User: What chemical problem does this site on a bacterial peptidase S9 prolyl oligopeptidase catalytic domain-containing protein pose for an 86-residue minibinder?

Target: MTVETSNRVQVAAHHWRARFVANGIDVNDFDRTVQKTTEWKDWGPNWQAVGEVHEALGREAEQHGRTVSAIAGYQQAAWCYRLGKFLWFDDLRQHSDLRDRSVAVYRKTLPHLDPPAERLEIPFEDHVIPGHLRRPRDAGRPALVIVVPGLDSSKEELFAIEGEFLRRGLATLTIDGPGQSENSVHFPIRVNWESVITPLIDDLERRGLDLDLGKIALMGISMGAIYGPRAAAFEKRLRAVVGLSGPYNLGECWDAINPLTKGGYIFYTKSADEAEAKRKAYTLNLEGVLDKVNQPLLVIHGARDGLFPPAQAERVAREAPNATLVMYPDGNHVCNNIAYKYRPLMADWLKERLG

Starting binder: SEEFKGLTKEEQKITLKWLLNAIEMDKEVIAYLKRKLAKLLEEGSDSEENKEKIEKTKEDLAEAKNDYALDIEALIEFIEAVKESQ

This is the structural model for those sequences.
């Protein structure tokens, strides 16, 4: 190809289109911005410009007391800024600025979402785990689903998934854990996720929230599908787990992972080079853990997942004593191209287990 | 060691977390590679493919031990830099 940079932009965007559209990006903005982006270095600046259009619309609506339109503008801005930094490291200052702008403008929406969200800052070691707590309206003390994103995702990205649980009467707490979004400044990726989830549940119990904390589940996406079962192996207050499109062992998948995604792992594991990151990737696994996960475990995977081969999910389901495997023949990574198939199934499955 | 000088107290806390987490991850990498090597040796070295996997795993283990040693050195350098700034 005579236009390697343009080809890289088009190839990467092609693989990401389903994800970002399924998570709320306007498809016309996506297609228009990708079309005009000829070099990878322009990815961040171009998406920042789109985000600024939406932020300006949000600000104008807010100034006129048009709350519905203000929320829509700020939410779209947050998603555009997030996409601008997604696996994009050409300018680390702009990467960090886009992350922070995404968090800041999304934060403006929280009290006005339907149902509203509350930002929690849960003490964790010498810092906090930030999260968004949402409770369905008219649900006395609902059960809780903790939602854990994957590589270079964040709590701001998962609005549509939260909606699936909320519409079924389940509360959601979507978090940025170690290595994730605003918390990636403070902590690198870690494998021992009971060290994250146990103190999180302890803190929730102390808050006196209107939640049924005897009914907590965890939904982990991509790398979150490593973190969830690892936590559940040792944290028994988790009553059910969903693992969506995770590996069994990230190191085993390493050579198939595209260079942009490898760059993300290098960055978020704080590795000096690819070789070090690959060695760390082998520790991101479910070895010796799954026989301790006695809770119901739903393993969801796409047969067309280009990052994690289906055999990875099959192995998880085989080793865990109480697993159900749902393999979608037409699903891509995280089944983003068929969100309408997996999201209702997953949400119904969790509702049935949590009451 | 120059990277540790001039840090604010908040930056020092973040840096310490970084170094401790890096050391813990290094230990996990070493443990994983030791288990992998043991399994490969148990399966035998009859095939050229298995011999290559064994040698690669030994190399990766040596690299992981070096990562650990360097991170321990970095922690020592950090502690010394913090003491000199007081």
């Amino acid at each position: 190809m005579t236009v390697e940079t343009s080809n890289r932009v088009q190839v990467a965007a092609h693989h990401w289109r389903a994800r970002f559209v399924a998570n709320g990006i306007d498809v016309n903005d996506f297609d228009r911005t990708v079309q005009k982006t000829t070099e990878w270095k322009d990815w961040g600046p171009n998406w920042q410009a789109v985000g600024e259009v939406h932020e300006a619309l949000g600000r104008e609506a807010e100034q006129h007391g048009r709350t519905v339109s203000a929320i829509a503008g700020y939410q779209q801005a947050a998603w555009c800024y997030r996409l601008g930094k997604f696996l994009w490291f050409d300018d680390l200052r702009q990467h960090s600025d886009l992350r922070d702008r995404s968090v800041a403008v999304y934060r403006k929406t929280l009290p006005h979402l339907d149902p509203p969200a509350e930002r929690l800052e849960i003490p964790f070691e010498d810092h906090v785990i930030p999260g968004h707590l949402r409770r369905p309206r008219d649900a006395g003390r609902p059960a809780l689903v903790i939602v854990v994103p994957g590589l270079d995702s964040s709590k701001e990205e998962l609005f549509a998934i939260e909606g699936e649980f909320l519409r079924r009467g389940l509360a959601t707490l979507t978090i940025d854990g170690p290595g994730q979004s605003e918390n990636s400044v403070h902590f690198p990726i870690r494998v021992n996720w009971e060290s994250v989830i146990t103190p999180l549940i302890d803190d929730l119990e102390r808050r006196g929230l209107d939640l049924d904390l005897g009914k907590i589940a965890l939904m982990g996406i991509s790398m979150g599908a490593i973190y969830g079962p690892r936590a559940a192996a040792f944290e028994k207050r988790l009553r059910a787990v969903v693992g969506l499109s995770g590996p069994y062992n990230l190191g085993e998948c390493w050579d198939a992972i595209n260079p942009l995604t490898k760059g993300g792992y290098i960055f978020y594991t704080k590795s000096a080079d690819e070789a070090e990151a690959k060695r760390k990737a082998y520790t991101l696994n479910l070895e010796g853990v799954l026989d301790k996960v006695n809770q119901p475990l739903l393993v969801i995977h796409g047969a067309r997942d280009g990052l994690f081969p289906p055999a990875q999910a099959e192995r998880v389901a085989r080793e865990a004593p109480n697993a159900t495997l749902v393999m979608y023949p037409d699903g891509n990574h995280v089944c983003n191209n068929i969100a309408y198939k997996y999201r209702p199934l997953m949400a119904d499955w969790l509702k049935e287990r949590l009451g | 060691s120059e990277e540790f000088k001039g840090l604010t107290k908040e930056e020092q806390k973040i840096t310490l977390k970084w170094l401790l987490n890096a050391i813990e991850m290094d230990k996990e990498v070493i443990a994983y590679l030791k288990r992998k090597l043991a399994k490969l040796l148990e399966e035998g070295s009859d095939s050229e493919e298995n011999k290559e996997k064994i040698e690669k795993t030994k190399e990766d283990l040596a690299e992981a031990k070096n990562d650990y040693a360097l991170d321990i050195e970095a922690l020592i350098e950090f502690i010394e830099a913090v003491k000199e700034s007081q």

Reply: The binder must cover aromatic and proline side chains while accommodating charges of both signs. Its first helix runs from the target's Asp126, Phe187 and Pro188 to Lys280 and Tyr282, while its second faces the oppositely charged Glu276 and Arg279. All structures and outcomes here are computed predictions, untested by experiment.

User: Does the Val29Glu mutant hold onto the target as well as the starting design?

Reply: No, it is predicted to hold on far less well. Val29, in the first helix, rests against the target's Arg279 and Lys280, and the mutant has no reliable bound arrangement. Despite those positive neighbours, the spot may suit a compact nonpolar group.

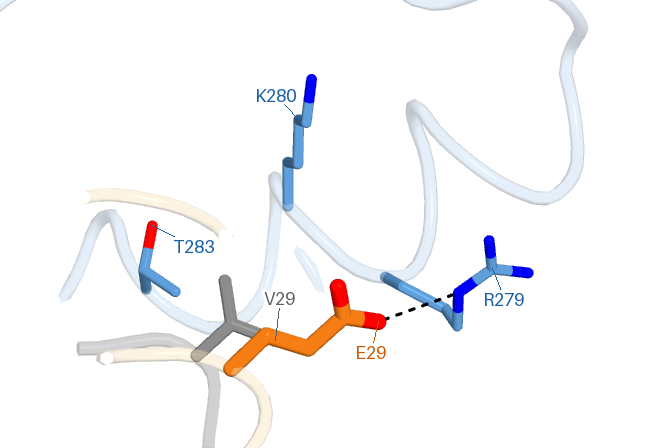
Val29Glu near the target's Arg279, Lys280 and Thr283, with the old side chain gray, the new one orange and target residues blue. Throughout, dashed lines are the polar contacts of just the one model drawn; only those that persist from model to model count as bonds in the text.

User: Does Ala64Met bind more tightly than the parent, the best design so far?

Reply: No, far less tightly, by prediction. Ala64, in the second helix, only grazes the target's Arg279. With methionine the binder cannot be placed confidently, perhaps because there is little room.

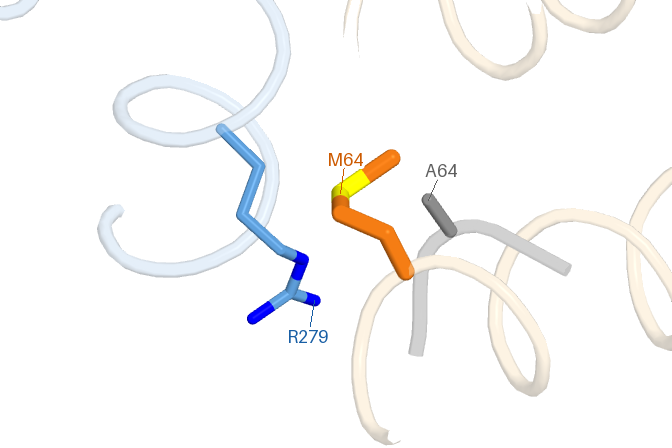
Ala64Met beside the target's Arg279.

User: Does binding get worse or better with Asp60Met?

Reply: Much better, the prediction says, and this becomes the parent. Asp60, in the second helix, hardly reaches the target's Arg279, whereas methionine lies against both Arg279 and Tyr282. A flexible nonpolar chain plausibly suits the arginine's hydrocarbon stem and the tyrosine ring. The binder's Tyr32 also gains a hydrogen bond to the target's Asn249.

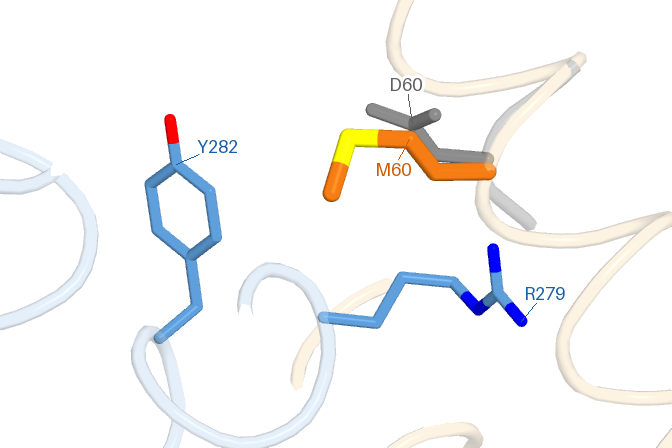
Asp60Met with the target's Arg279 and Tyr282.

User: What consequence does Asp67Asn have?

Reply: Predicted binding becomes much weaker, with no dependable pose. Asp67, in the second helix, sits near the target's like-charged Glu276 but forms a salt bridge with Arg279. Asparagine keeps the shape and drops the charge, so the bridge seems to outweigh the repulsion.

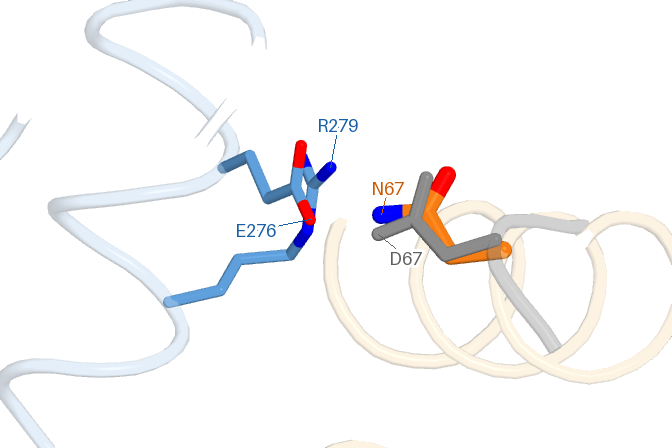
Asp67Asn near the target's Glu276 and Arg279.

User: Is Trp18Val/Lys36Leu/Met60Ala a downgrade from the parent?

Reply: Yes, a large predicted downgrade. In the parent's first helix, Trp18 covers the target's His186, Phe187, Pro188 and Lys270, and Lys36 brushes Tyr282. Met60 lies on Arg279 and Tyr282. The mutant finds no convincing pose, and this result alone cannot apportion blame.

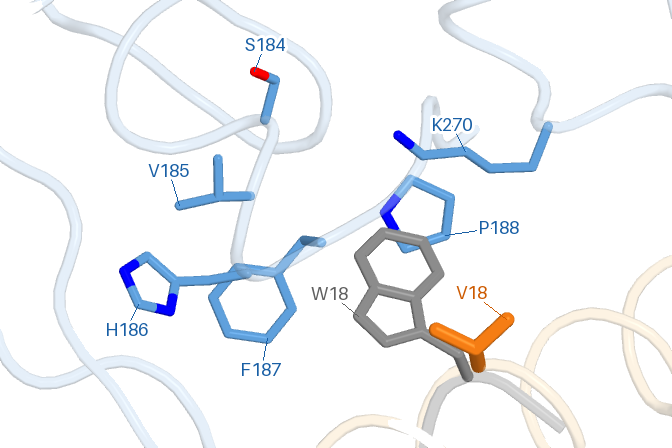
Trp18Val, overlaid on the parent's pose, with the target's His186, Phe187, Pro188 and Lys270.

User: Would you call Lys17Asn/Glu63Tyr/Ala64Tyr a stronger or weaker binder?

Reply: Far weaker, as modelled, and its placement is uncertain. Lys17, in the first helix, forms a salt bridge with the target's Asp126, as Glu63, in the second, does with Arg279. Both charges disappear while position 64 again grows bulky, and any of these could contribute.

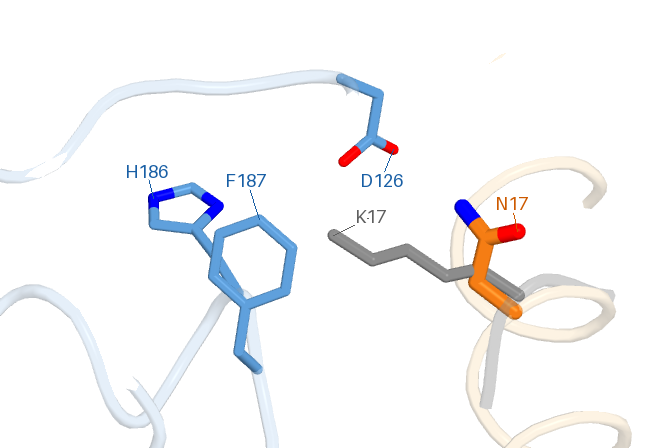
Lys17Asn, overlaid on the parent's pose, with the target's Asp126, His186 and Phe187.

User: Does Lys36Leu alone hold on as well as the parent?

Reply: Yes, about as well, by prediction, so the parent stays. Lysine only skims the target's Tyr282, and leucine makes no lasting contact. The position appears peripheral.

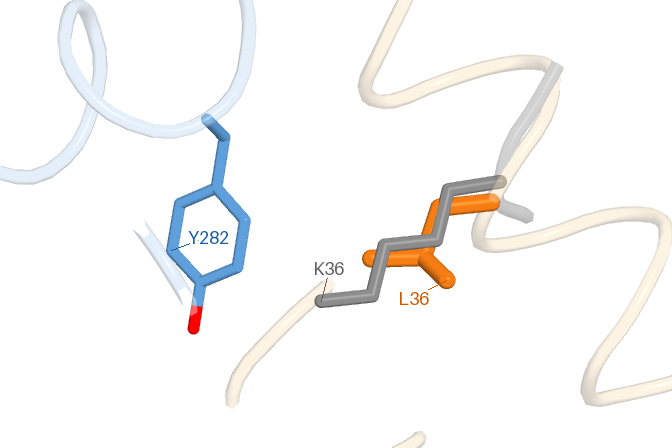
Lys36Leu near the target's Tyr282.

User: Does Trp18Val alone bind more tightly?

Reply: No, it is expected to bind far less tightly. The broad indole spans the target's His186, Phe187, Pro188 and Lys270, while valine keeps no stable contact, presumably being too short. This substitution could by itself account for the loss in Trp18Val/Lys36Leu/Met60Ala.

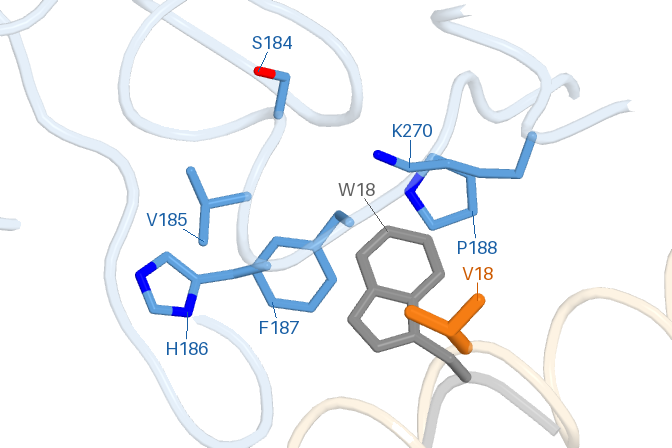
Trp18Val with the target's Ser184 through Pro188 and Lys270.

User: Is binding worse or better with Val29Leu?

Reply: Much worse, according to the prediction. Valine in this parent touches the target's Arg279, Lys280 and Thr283. Leucine loses Lys280, and the binder's Met60 and Trp18 lose Arg279 and His186 respectively. The longer side chain may disturb how the whole binder sits.

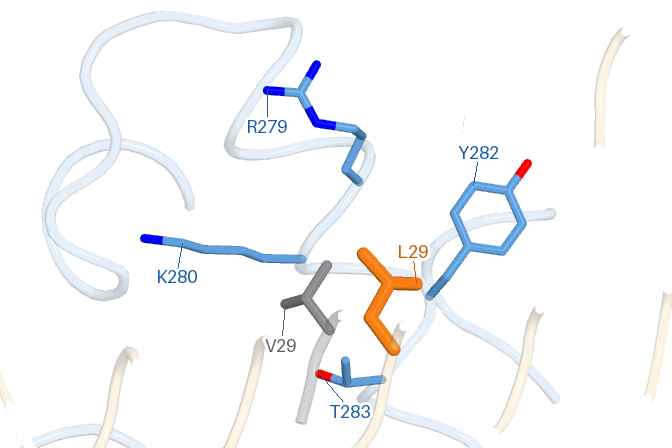
Val29Leu among the target's Arg279, Lys280, Tyr282 and Thr283.

User: What does Val29Ile do to binding?

Reply: Computed binding becomes much weaker. Isoleucine retains valine's contacts with the target's Arg279, Lys280 and Thr283, so these do not explain the drop. Alongside glutamate and leucine, it suggests a strict size limit.

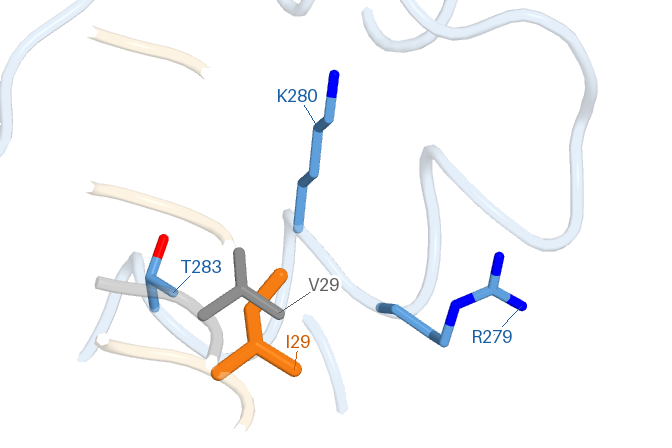
Val29Ile against the target's Arg279, Lys280 and Thr283.

User: Should Met25Gln/Lys36Glu/Asp67Arg count as a downgrade?

Reply: Yes, a large one in the predictions. In the first helix, Gln25 keeps methionine's contact with the target's Lys280 and adds a hydrogen bond to it, but Glu36 brings negative charge near Glu287. Arg67 touches Glu276 and gives up the salt bridge to Arg279. That loss echoes Asp67Asn, though no substitution is isolated here.

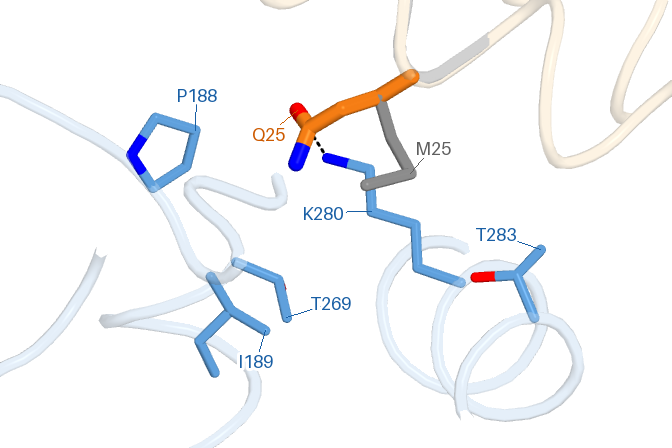
Met25Gln with the target's Pro188, Lys280 and Thr283.

User: Would Lys17Arg make a stronger or weaker binder?

Reply: Stronger, by prediction, and it becomes the parent. Arginine preserves lysine's salt bridge to the target's Asp126, contact with Phe187 and hydrogen bonding to His186, and now also lies against His127 and His186. Its flat guanidinium group may suit these rings. The binder's Asn21 gains a hydrogen bond to the target's Arg190, and Met25 reaches Val191.

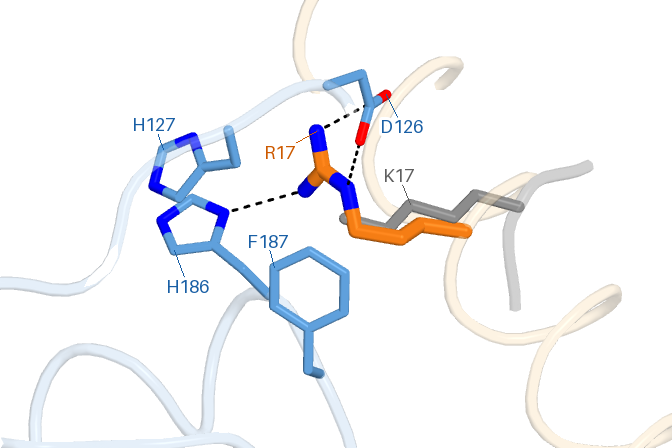
Lys17Arg with the target's Asp126, His127, His186 and Phe187.

User: Does Leu33Phe/Lys39Arg/Leu70Arg hold on as well as that parent?

Reply: Yes, and even better in the prediction, so all three carry forward. None of the old side chains contacts the target consistently. In the first helix, Phe33 now lies on the target's Arg279 and Tyr282, and Arg39 grazes Glu287. In the second, Arg70 forms a salt bridge with Glu276, although Glu63 loses its bridge to Arg279. The added packing and charge pairing are both plausible causes, but cannot be separated.

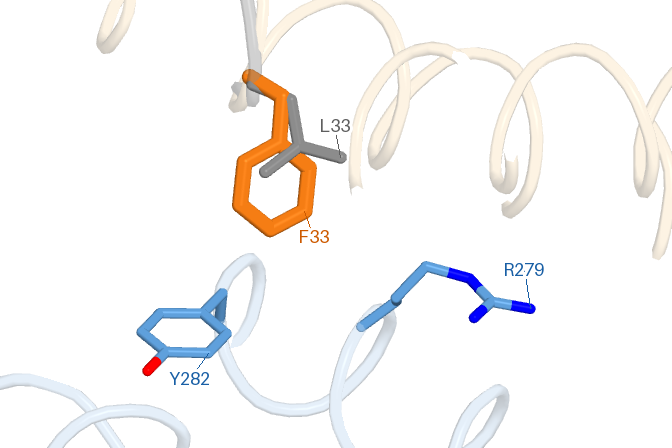
Leu33Phe with the target's Arg279 and Tyr282.

User: Does Val29Pro bind more tightly?

Reply: No, less tightly, as modelled. Proline keeps valine's contacts with the target's Arg279, Lys280 and Thr283, so they leave the result unexplained. It is compact, but lacks a backbone amide hydrogen and may strain the helix.

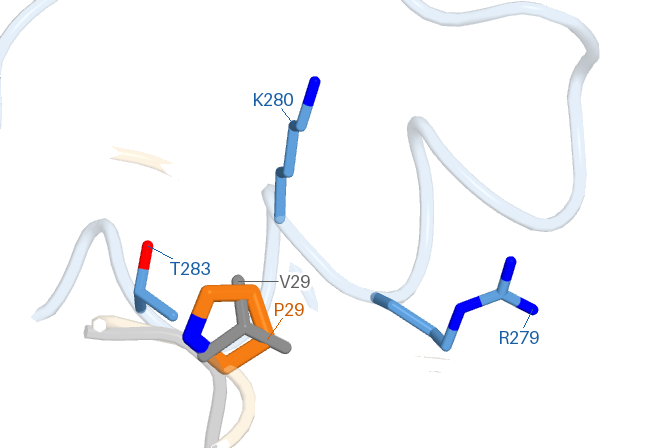
Val29Pro against the target's Arg279, Lys280 and Thr283.

User: Does binding get worse or better with Glu63Asp?

Reply: Most likely neither, by prediction, and the parent stays. Glutamate touches the target's Arg279, and aspartate does so while adding a salt bridge. That may bring little because the binder's Asp67 already pairs with this arginine.

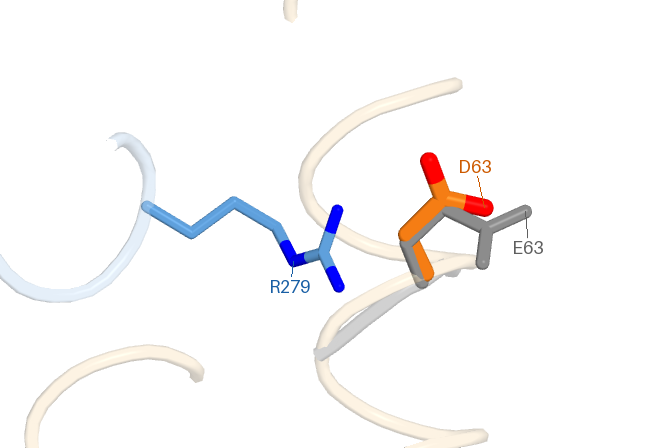
Glu63Asp beside the target's Arg279.

User: What consequence does Arg17His have?

Reply: Essentially none for predicted binding, so arginine is kept. Histidine loses the salt bridge to the target's Asp126 but hydrogen-bonds to the backbone of Glu125. It retains the hydrogen bond to His186 and the packing on His186 and Phe187. The binder's Glu10 also gains a hydrogen bond to His186, and such additions may offset the lost charge pair.

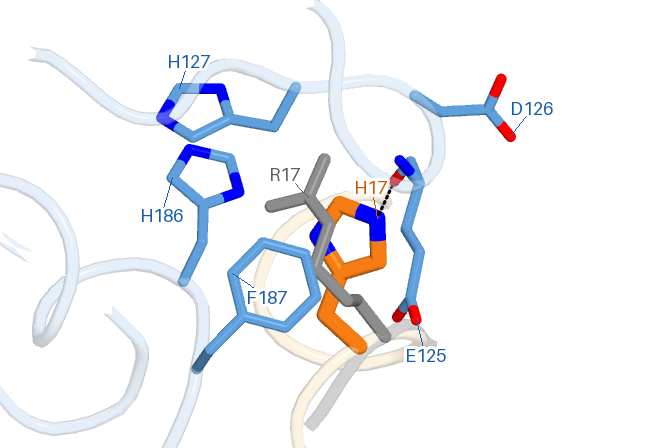
Arg17His with the target's Glu125, Asp126, His127, His186 and Phe187.

User: Which design is best overall?

Reply: The one carrying Lys17Arg/Leu33Phe/Lys39Arg/Asp60Met/Leu70Arg. It is predicted to bind far better than the start, with a confidently modelled interface.

Final binder: SEEFKGLTKEEQKITLRWLLNAIEMDKEVIAYFKRKLARLLEEGSDSEENKEKIEKTKEMLAEAKNDYARDIEALIEFIEAVKESQ

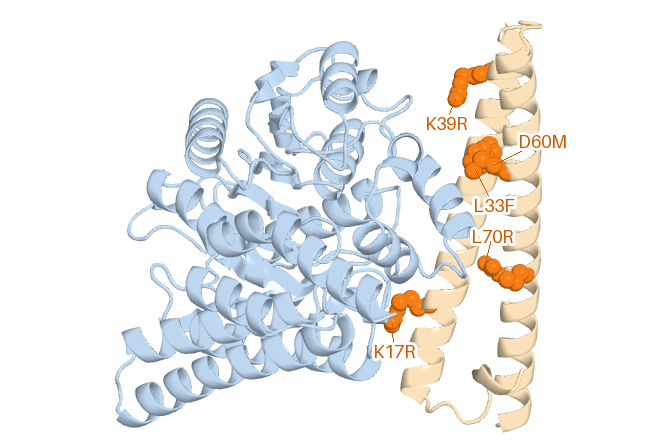
The final complex, with the target pale blue, the binder pale orange and side chains differing from the start as orange spheres.

User: What does this target want from a binder?

Reply: The predictions favor nonpolar cover over the target's Arg279 and Tyr282, supplied by the binder's Met60 and probably Phe33, with valine at 29 against Arg279, Lys280 and Thr283. They favor negative charge at binder position 67 for Arg279, and possibly arginine at 70 for Glu276. Around the target's His186, Phe187 and Lys270, they favor tryptophan at 18 and a flat hydrogen-bonding side chain, arginine or histidine, at 17.

Position 36 tolerates leucine, and 63 accepts either acid. The predictions argue against shrinking Trp18, removing Asp67's negative charge, adding bulk at 64, or putting anything larger or helix-breaking in place of Val29.